# Editing a minibinder against a probable molybdenum cofactor guanylyltransferase

A glutamate projects from a helix of the target, a probable molybdenum cofactor guanylyltransferase from an Armatimonadota bacterium. It offers a charged partner beside a patch of leucines, and the starting minibinder covers both with two helices while its N-terminal loop reaches across the neighbouring surface.

Target sequence: MRDVEGVLLAGGASRRMGRDKALIEVDGVPLVRLLAQRLREVCARVTILGRHQIEGCEFLPDRDDFKGPLQALARFEPRQPYVFLLACDIPLFDARLVPYFRQRIGEEQAAVVPLRSGKWQPLCALYRDFAFGELRLLNSLGENRLMPWLDLLDIQTVESAELVAAGFDPKCIASADTPDELRKLVRGYQAER

Starting binder: QRHGPYVITSEARPEYYRKLAQLLEEADRDKAAARAAGDPELEREIEEKFYTKLIELKKEYSV

Modelled complex:
């Protein structure tokens, strides 16, 4: 899609002591590379935030003093009207979510964000370019967390039931907190196929 | 769930974001001055001031 760019957050909080979830392999391919490739299928350009350079993607390295995802995103400048944000802990990400959320977003809305088990998945979601102005101001004021930013946006929420009705497996927005959870999620999905 | 009473129409959006950019420039300038003076409490007061200005600006331009 020419009017959507992807941002893959592959640093900071995803780097637990001892293991980097972005490097866990799915069918012999590191997750960060797999997710970047999926974003490139549907996005005009893809930027990786963190420490992983991927061929065909732009790269914004984390600051030495990483303080949270809002800080990382504050250095990103949108070049397309729409930005899809994806965290590396969503291994079953379905690239068809990008055009689906692009179709859902209203002209005046700042974002489309799905719910899983009553919780927003803000790092598997579509944002308008102008939402990043408020993000940069909040970070300049010392904020590093996502929720204060989201509280300022006019957001269309997408329930899991709506995703199912549209033909998505609801696990496509599922995040994993640990490498073992990530592996279990991937293995479970593959076994069902 | 849904957040904020802040709906900025497409008609209001260009002026709103122009003023938001001005707030950011002002905040950055004031914070830089506080840092040069070595006054972290003043820096925090500036941050609170500009957060209040952000909310006021959003209310002014929201339906």
């Amino acid at each position: 899609m020419r009017d959507v760019e992807g941002v893959l957050l592959a640093g900071g909080a995803s780097r637990r002591m001892g293991r980097d979830k972005a490097l866990i392999e799915v069918d012999g391919v590191p997750l960060v590379r797999l997710l970047a490739q999926r974003l490139r299928e549907v996005c005009a350009r893809v930027t990786i935030l963190g420490r992983h350079q991927i061929e065909g993607c732009e790269f914004l390295p984390d600051r030495d003093d990483f303080k949270g995802p809002l800080q990382a995103l504050a250095r990103f400048e949108p070049r397309q009207p729409y930005v899809f944000l994806l965290a590396c802990d969503i291994p079953l990400f379905d690239a068809r979510l990008v055009p689906y959320f692009r179709q859902r977003i209203g002209e005046e809305q700042a974002a489309v964000v799905p719910l899983r088990s009553g919780k927003w998945q803000p790092l598997c979601a579509l944002y308008r370019d102008f939402a990043f102005g408020e993000l940069r101001l909040l970070n300049s004021l010392g904020e590093n967390r996502l929720m204060p930013w989201l509280d300022l946006l006019d957001i269309q929420t997408v329930e899991s039931a709506e995703l199912v009705a549209a033909g998505f497996d609801p696990k496509c927005i599922a995040s994993a907190d640990t490498p073992d959870e990530l592996r279990k999620l991937v293995r479970g999905y593959q076994a069902e196929r | 769930q849904r957040h904020g009473p802040y709906v900025i129409t497409s008609e209001a959006r260009p002026e709103y974001y122009r003023k938001l950019a001005q707030l950011l420039e002002e905040a950055d300038r004031d914070k830089a001055a506080a840092r040069a003076a070595g006054d972290p409490e003043l820096e925090r007061e500036i941050e609170e001031k500009f957060y209040t200005k952000l909310i006021e600006l959003k209310k002014e331009y929201s339906v």

All structures and outcomes here come from computation, and none has been measured in the laboratory. Each step edits the reference, meaning the best design so far, and is compared with it. The binder has 63 residues, so those numbered above 100, including that glutamate, Glu134, belong to the target.

## Step 1: Arg13 to Glu

Arg13, in the binder's first helix, hydrogen-bonds to the backbone of target Glu107 and rests on Phe130, close to the similarly charged Arg128. With Glu here, the design ranks far lower. No reliable pose emerges. Although an acid might seem to suit Arg128, arginine's reach and packing probably matter more.

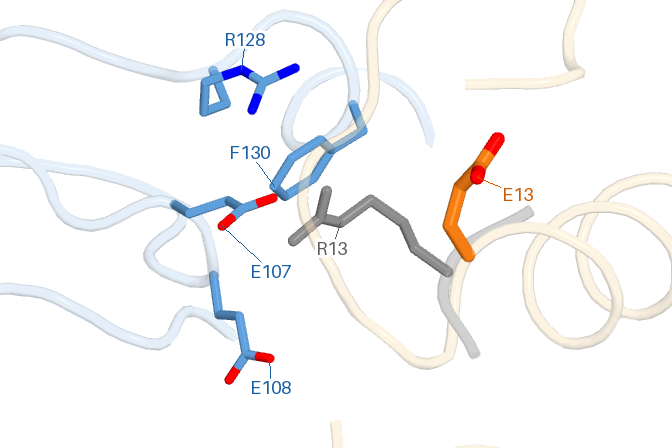
Arg13 to Glu, laid onto the earlier pose, with the old side chain gray, the new one orange, and target Glu107, Glu108, Arg128 and Phe130 blue. Throughout, dashed lines are the polar contacts of just the one model drawn; the description keeps to bonds found in a majority of the models.

## Step 2: Arg2 to Phe and Val7 to Tyr

In the binder's loop, Arg2 grazes target Trp120 and Val7 lies against Asp154. The pair of aromatic replacements ranks far below the reference. The binder's placement becomes uncertain, so contacts offer no explanation, and neither edit can be blamed alone.

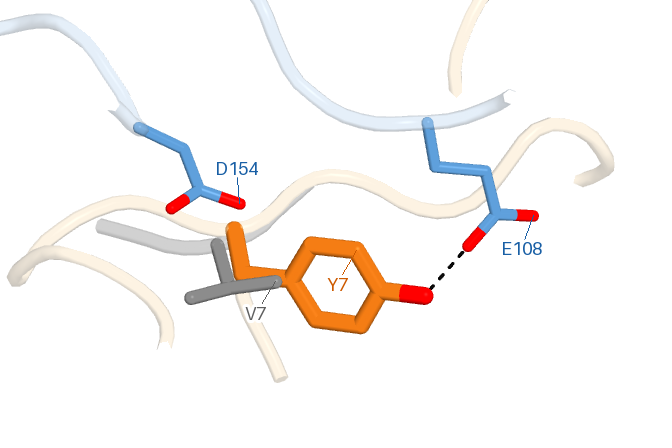
Val7 to Tyr, with target Glu108 and Asp154.

## Step 3: Leu24 to Tyr

Leu24, on the first helix, makes a hydrophobic contact with target Leu137. Tyrosine ranks much lower. There is no dependable pose to inspect, but a long, rigid ring may fit poorly where the helices meet.

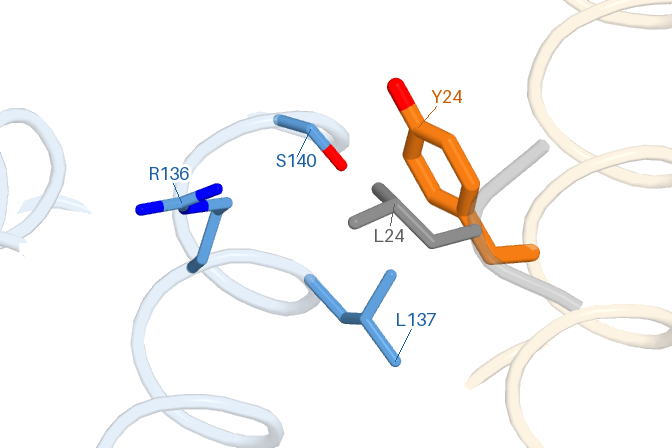
Leu24 to Tyr, with target Arg136, Leu137 and Ser140.

## Step 4: Arg13 to Asn and Lys31 to Arg

Arg13 meets target Glu107 and Phe130, while Lys31, farther along the same helix, hydrogen-bonds to the backbone of Ser140. This variant ranks far lower and cannot be placed with confidence. Asparagine lacks arginine's length and charge, a plausible cost, though Arg31 may contribute.

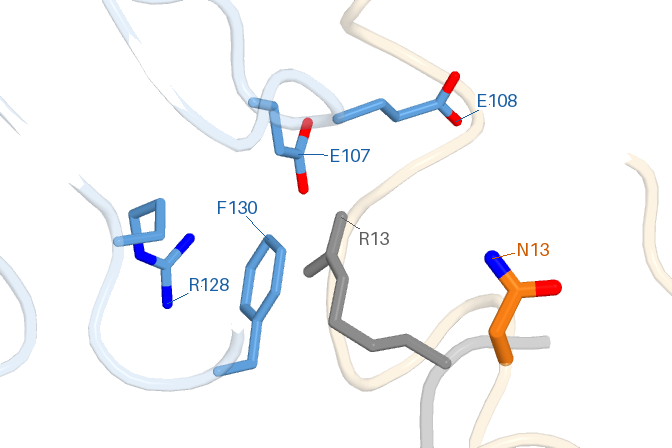
Arg13 to Asn, laid onto the earlier pose, with target Glu107, Glu108, Arg128 and Phe130.

## Step 5: Tyr6 to Ser and Arg13 to Ile

The loop's Tyr6 covers target Leu152, and Arg13 links Phe130 with the Glu107 backbone. Together the edits rank much lower, leaving the pose unresolved. Serine offers little packing surface and isoleucine has no side-chain hydrogen-bond donor, so either loss could matter.

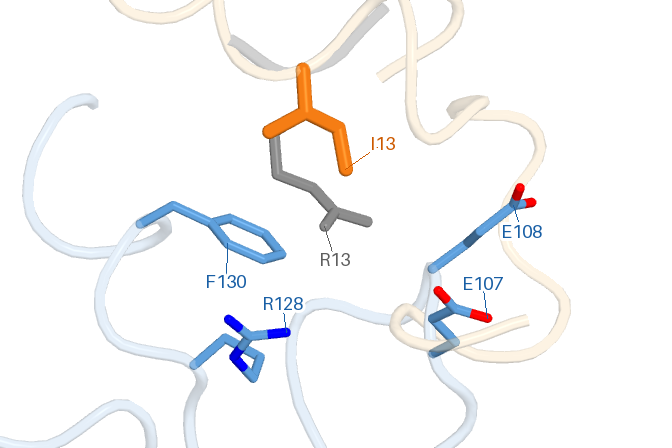
Arg13 to Ile, laid onto the earlier pose, with target Glu107, Glu108, Arg128 and Phe130.

## Step 6: Thr9 to Tyr and Leu54 to Ile

Thr9, in the loop, sits against target Glu108, and Leu54, in the second helix, against Leu137 and Leu138. The result ranks lower, without a trustworthy pose. Added bulk in the loop or altered branching against the leucines could be responsible.

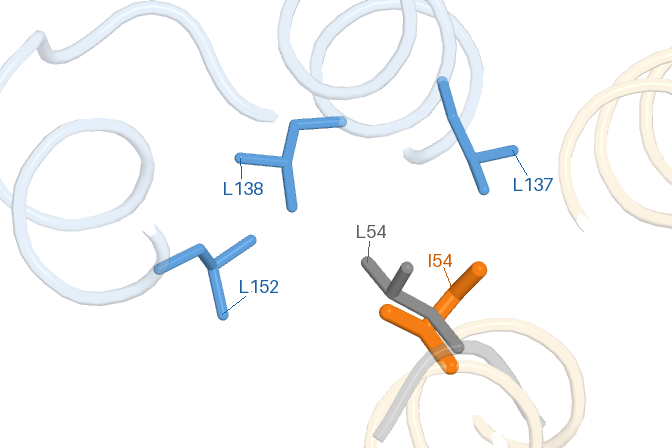
Leu54 to Ile, laid onto the earlier pose, with target Leu137, Leu138 and Leu152.

## Step 7: Thr9 to Arg

Thr9, the neighbour of target Glu108, now changes alone. Arginine ranks far lower, despite offering an opposite charge. No convincing pose is found. A preference for a compact residue would fit both this result and the tyrosine variant.

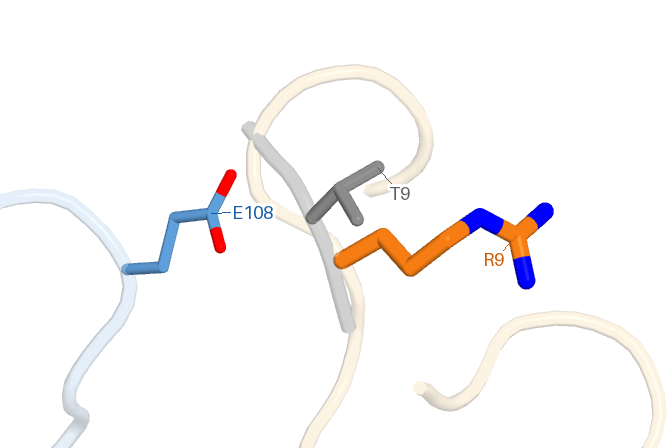
Thr9 to Arg, laid onto the earlier pose, with target Glu108.

## Step 8: Leu20 to Val and Glu43 to Leu

Leu20, on the first helix, presses against target Gly133, Glu134 and Leu137, whereas Glu43, on the second, has no lasting target contact. The design ranks far higher and replaces the starting binder as the reference, carrying both edits forward.

Val20 packs only against Leu137, Leu43 makes no steady contact, and binder Tyr17 loses its hydrogen bond to the Phe130 backbone. The smaller valine may ease crowding against the target helix, while leucine may stabilize the binder's own helix. Their contributions cannot be separated.

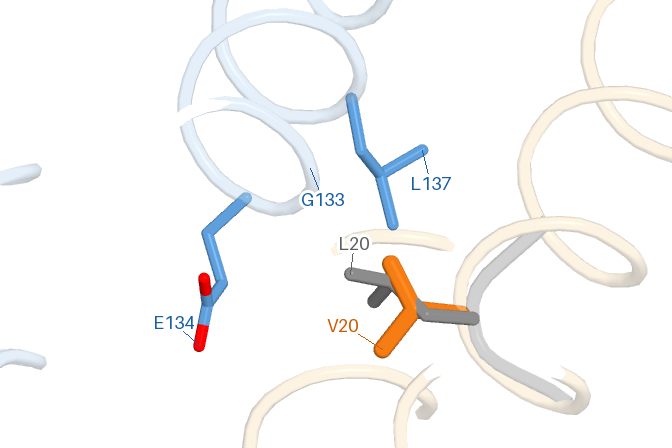
Leu20 to Val, with target Gly133, Glu134 and Leu137.

## Step 9: Phe50 to Gly

Phe50, in the second helix, leans on target Leu141. Removing its side chain ranks higher, and Gly50 joins the reference.

Glycine hardly reaches Leu141, but binder Val20 now contacts Glu134 and Leu24 contacts Arg136. Glycine usually destabilizes a helix, so the gain suggests that losing the ring lets the first helix settle better against the target.

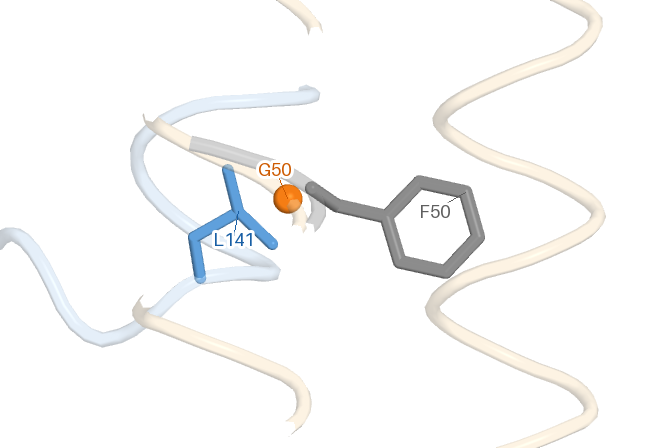
Phe50 to Gly, with target Leu141.

## Step 10: Arg13 to Glu

In the updated reference, Arg13 still rests on target Phe130 near Arg128. The charge reversal again ranks far lower.

Glu13 holds no steady contact and the binder shifts. Its loop loses the reference's salt bridge from Arg2 to Asp154, the backbone hydrogen bond from His3 to Ile155, and the packing of Tyr6 against Leu152. Arg13 therefore seems to help position the whole binder, consistent with every replacement tried there.

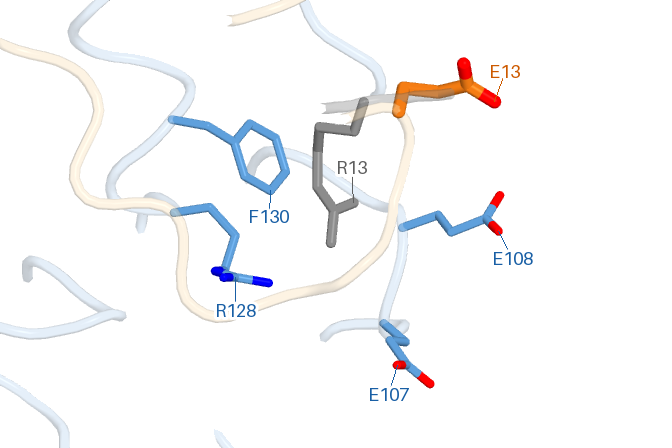
Arg13 to Glu, with target Glu107, Glu108, Arg128 and Phe130.

## Step 11: Gly4 to Pro

Gly4, in the loop, only brushes target Leu153. Proline ranks about level with the reference and is not kept. It makes no stable contact, and the bonds from Arg2 to Asp154 and His3 to Ile155 disappear. These may contribute little, or a stiffer loop may offset their loss.

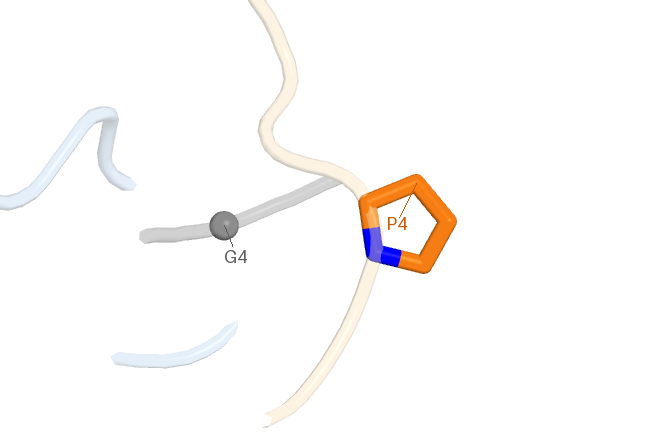
Gly4 to Pro, with the old binder laid onto the new pose and no target residue near enough to draw.

## Step 12: Tyr6 to Trp and Tyr17 to Leu

Tyr6 lies on target Leu152. Tyr17, in the first helix, contacts Phe130 and Glu134 and hydrogen-bonds to the latter. The ranking is essentially unchanged, so the reference stays.

Trp6 keeps the Leu152 contact and hydrogen-bonds to the Asp151 backbone, while Leu17 retains only Phe130. Binder Arg13 gains a bond to the Glu108 backbone and is no longer close to Arg128. Gains and losses may cancel.

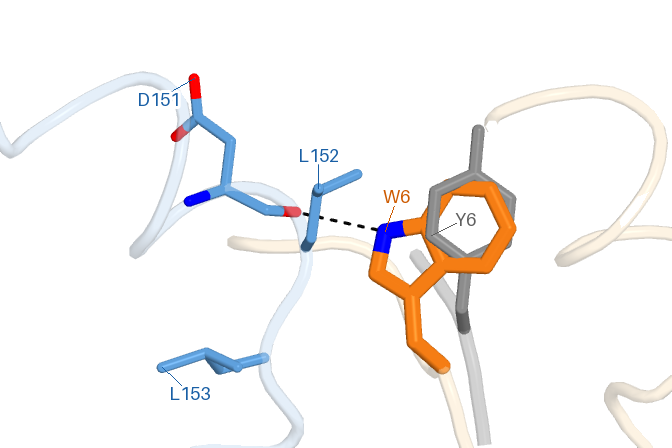
Tyr6 to Trp, with target Asp151, Leu152 and Leu153.

## Step 13: Tyr16 to Phe

Tyr16, on the first helix, lies against target Glu134 and donates a hydrogen bond to it. Phenylalanine ranks about the same and is not adopted.

The ring still meets Glu134, but the hydrogen bond goes, along with Val20's contact there and the loop's bonds to Asp154 and Ile155. The hydroxyl appears dispensable, perhaps because binder Tyr17 and Lys58 also engage this carboxylate.

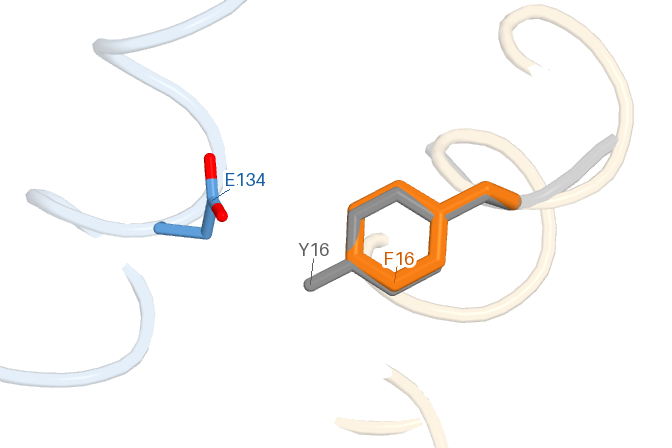
Tyr16 to Phe, with target Glu134.

## Step 14: Gln1 to Glu and Pro5 to Gly

At the loop's tip, Gln1 skims target Ile155, Gln156 and Thr157, and Pro5 lightly touches Asp151. The variant ranks alongside the reference, which is retained. Glu1 just reaches Glu159, and Gly5 forms a backbone hydrogen bond with Asp151. Extra flexibility may cost what that bond provides.

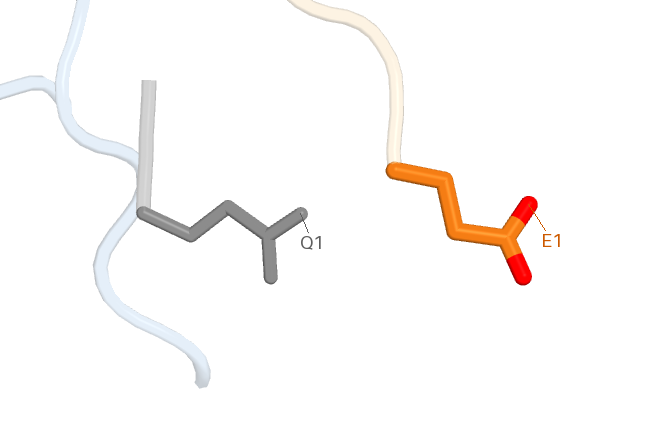
Gln1 to Glu, with the old binder laid onto the new pose and no target residue within drawing range.

## Step 15: Ala27 to Arg

Ala27, in the first helix, makes only glancing contact with target Ser140 and Leu141. With arginine, the design ranks lower.

Arg27 packs against both and hydrogen-bonds to the side chain and backbone of Ser140. However, binder Asp28 loses its own bond to Ser140, and Leu24 leaves Arg136. The long side chain apparently disturbs its neighbours more than its new contacts repay.

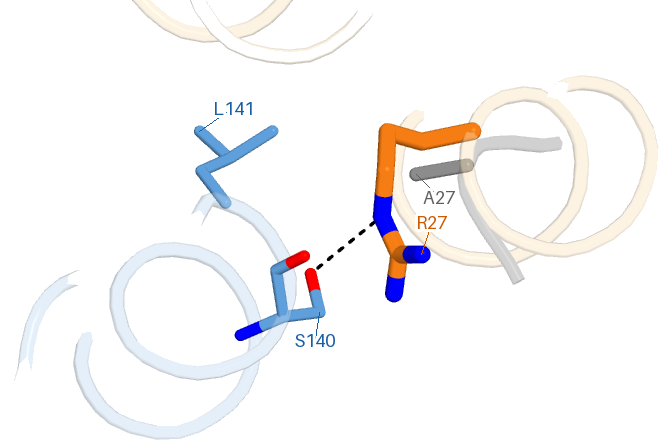
Ala27 to Arg, with target Ser140 and Leu141.

## Step 16: Arg2 to Ile

The loop's Arg2 forms a salt bridge with target Asp154. Isoleucine leaves the ranking about where it is and is not carried forward. Ile2 settles against Trp120, and His3 loses its backbone bond to Ile155. Hydrophobic packing may substitute for the exposed charge pair. This tolerance hints that Tyr7 causes the drop in step 2, although Phe2 is never tested alone.

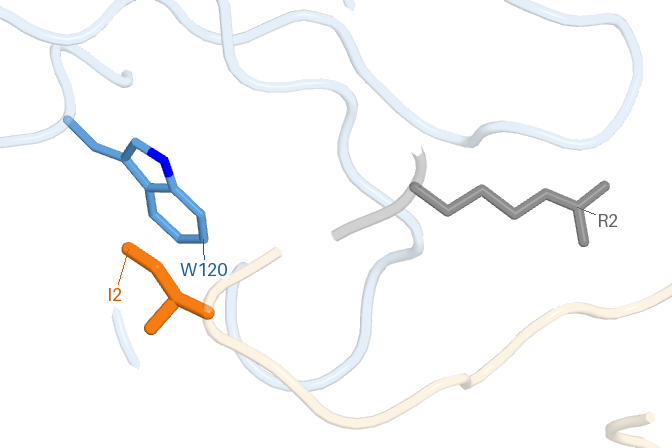
Arg2 to Ile, with the old binder laid onto the new pose, beside target Trp120.

## The resulting design: Leu20 to Val, Glu43 to Leu and Phe50 to Gly

The best design is the reference from step 9. It ranks far higher than the start, and its interface is predicted with confidence.

Final binder: QRHGPYVITSEARPEYYRKVAQLLEEADRDKAAARAAGDPELLREIEEKGYTKLIELKKEYSV

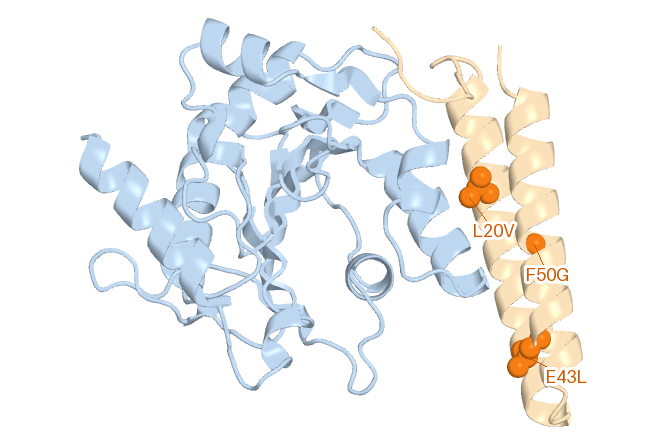
The whole final complex, with the target pale blue, the binder pale orange and side chains that differ from the start as orange spheres.

## What this target wants from a binder

The predictions favor a hydrophobic face of moderate bulk. Binder Val20, Leu23, Leu24 and Leu54 cover target Leu137, with Tyr51 and Leu54 on Leu138. Small residues are favored at binder positions 27 and 50, near Leu141, while Val20 is supported only in combination with Leu43.

Around this core, the models place binder Tyr16, Tyr17 and Lys58 on target Glu134, and Asp28 and Lys31 on Ser140. Position 16 does about as well with a plain aromatic ring. The clearest preference is for Arg13 against target Phe130, despite the nearby positive charge.

The loop's tip tolerates several changes, but the predictions favor keeping compact Thr9 and, less certainly, Val7. They argue against replacing Arg13, putting tyrosine at 24 or adding arginine at 9 or 27, even where a new charge pair or hydrogen bond looks available.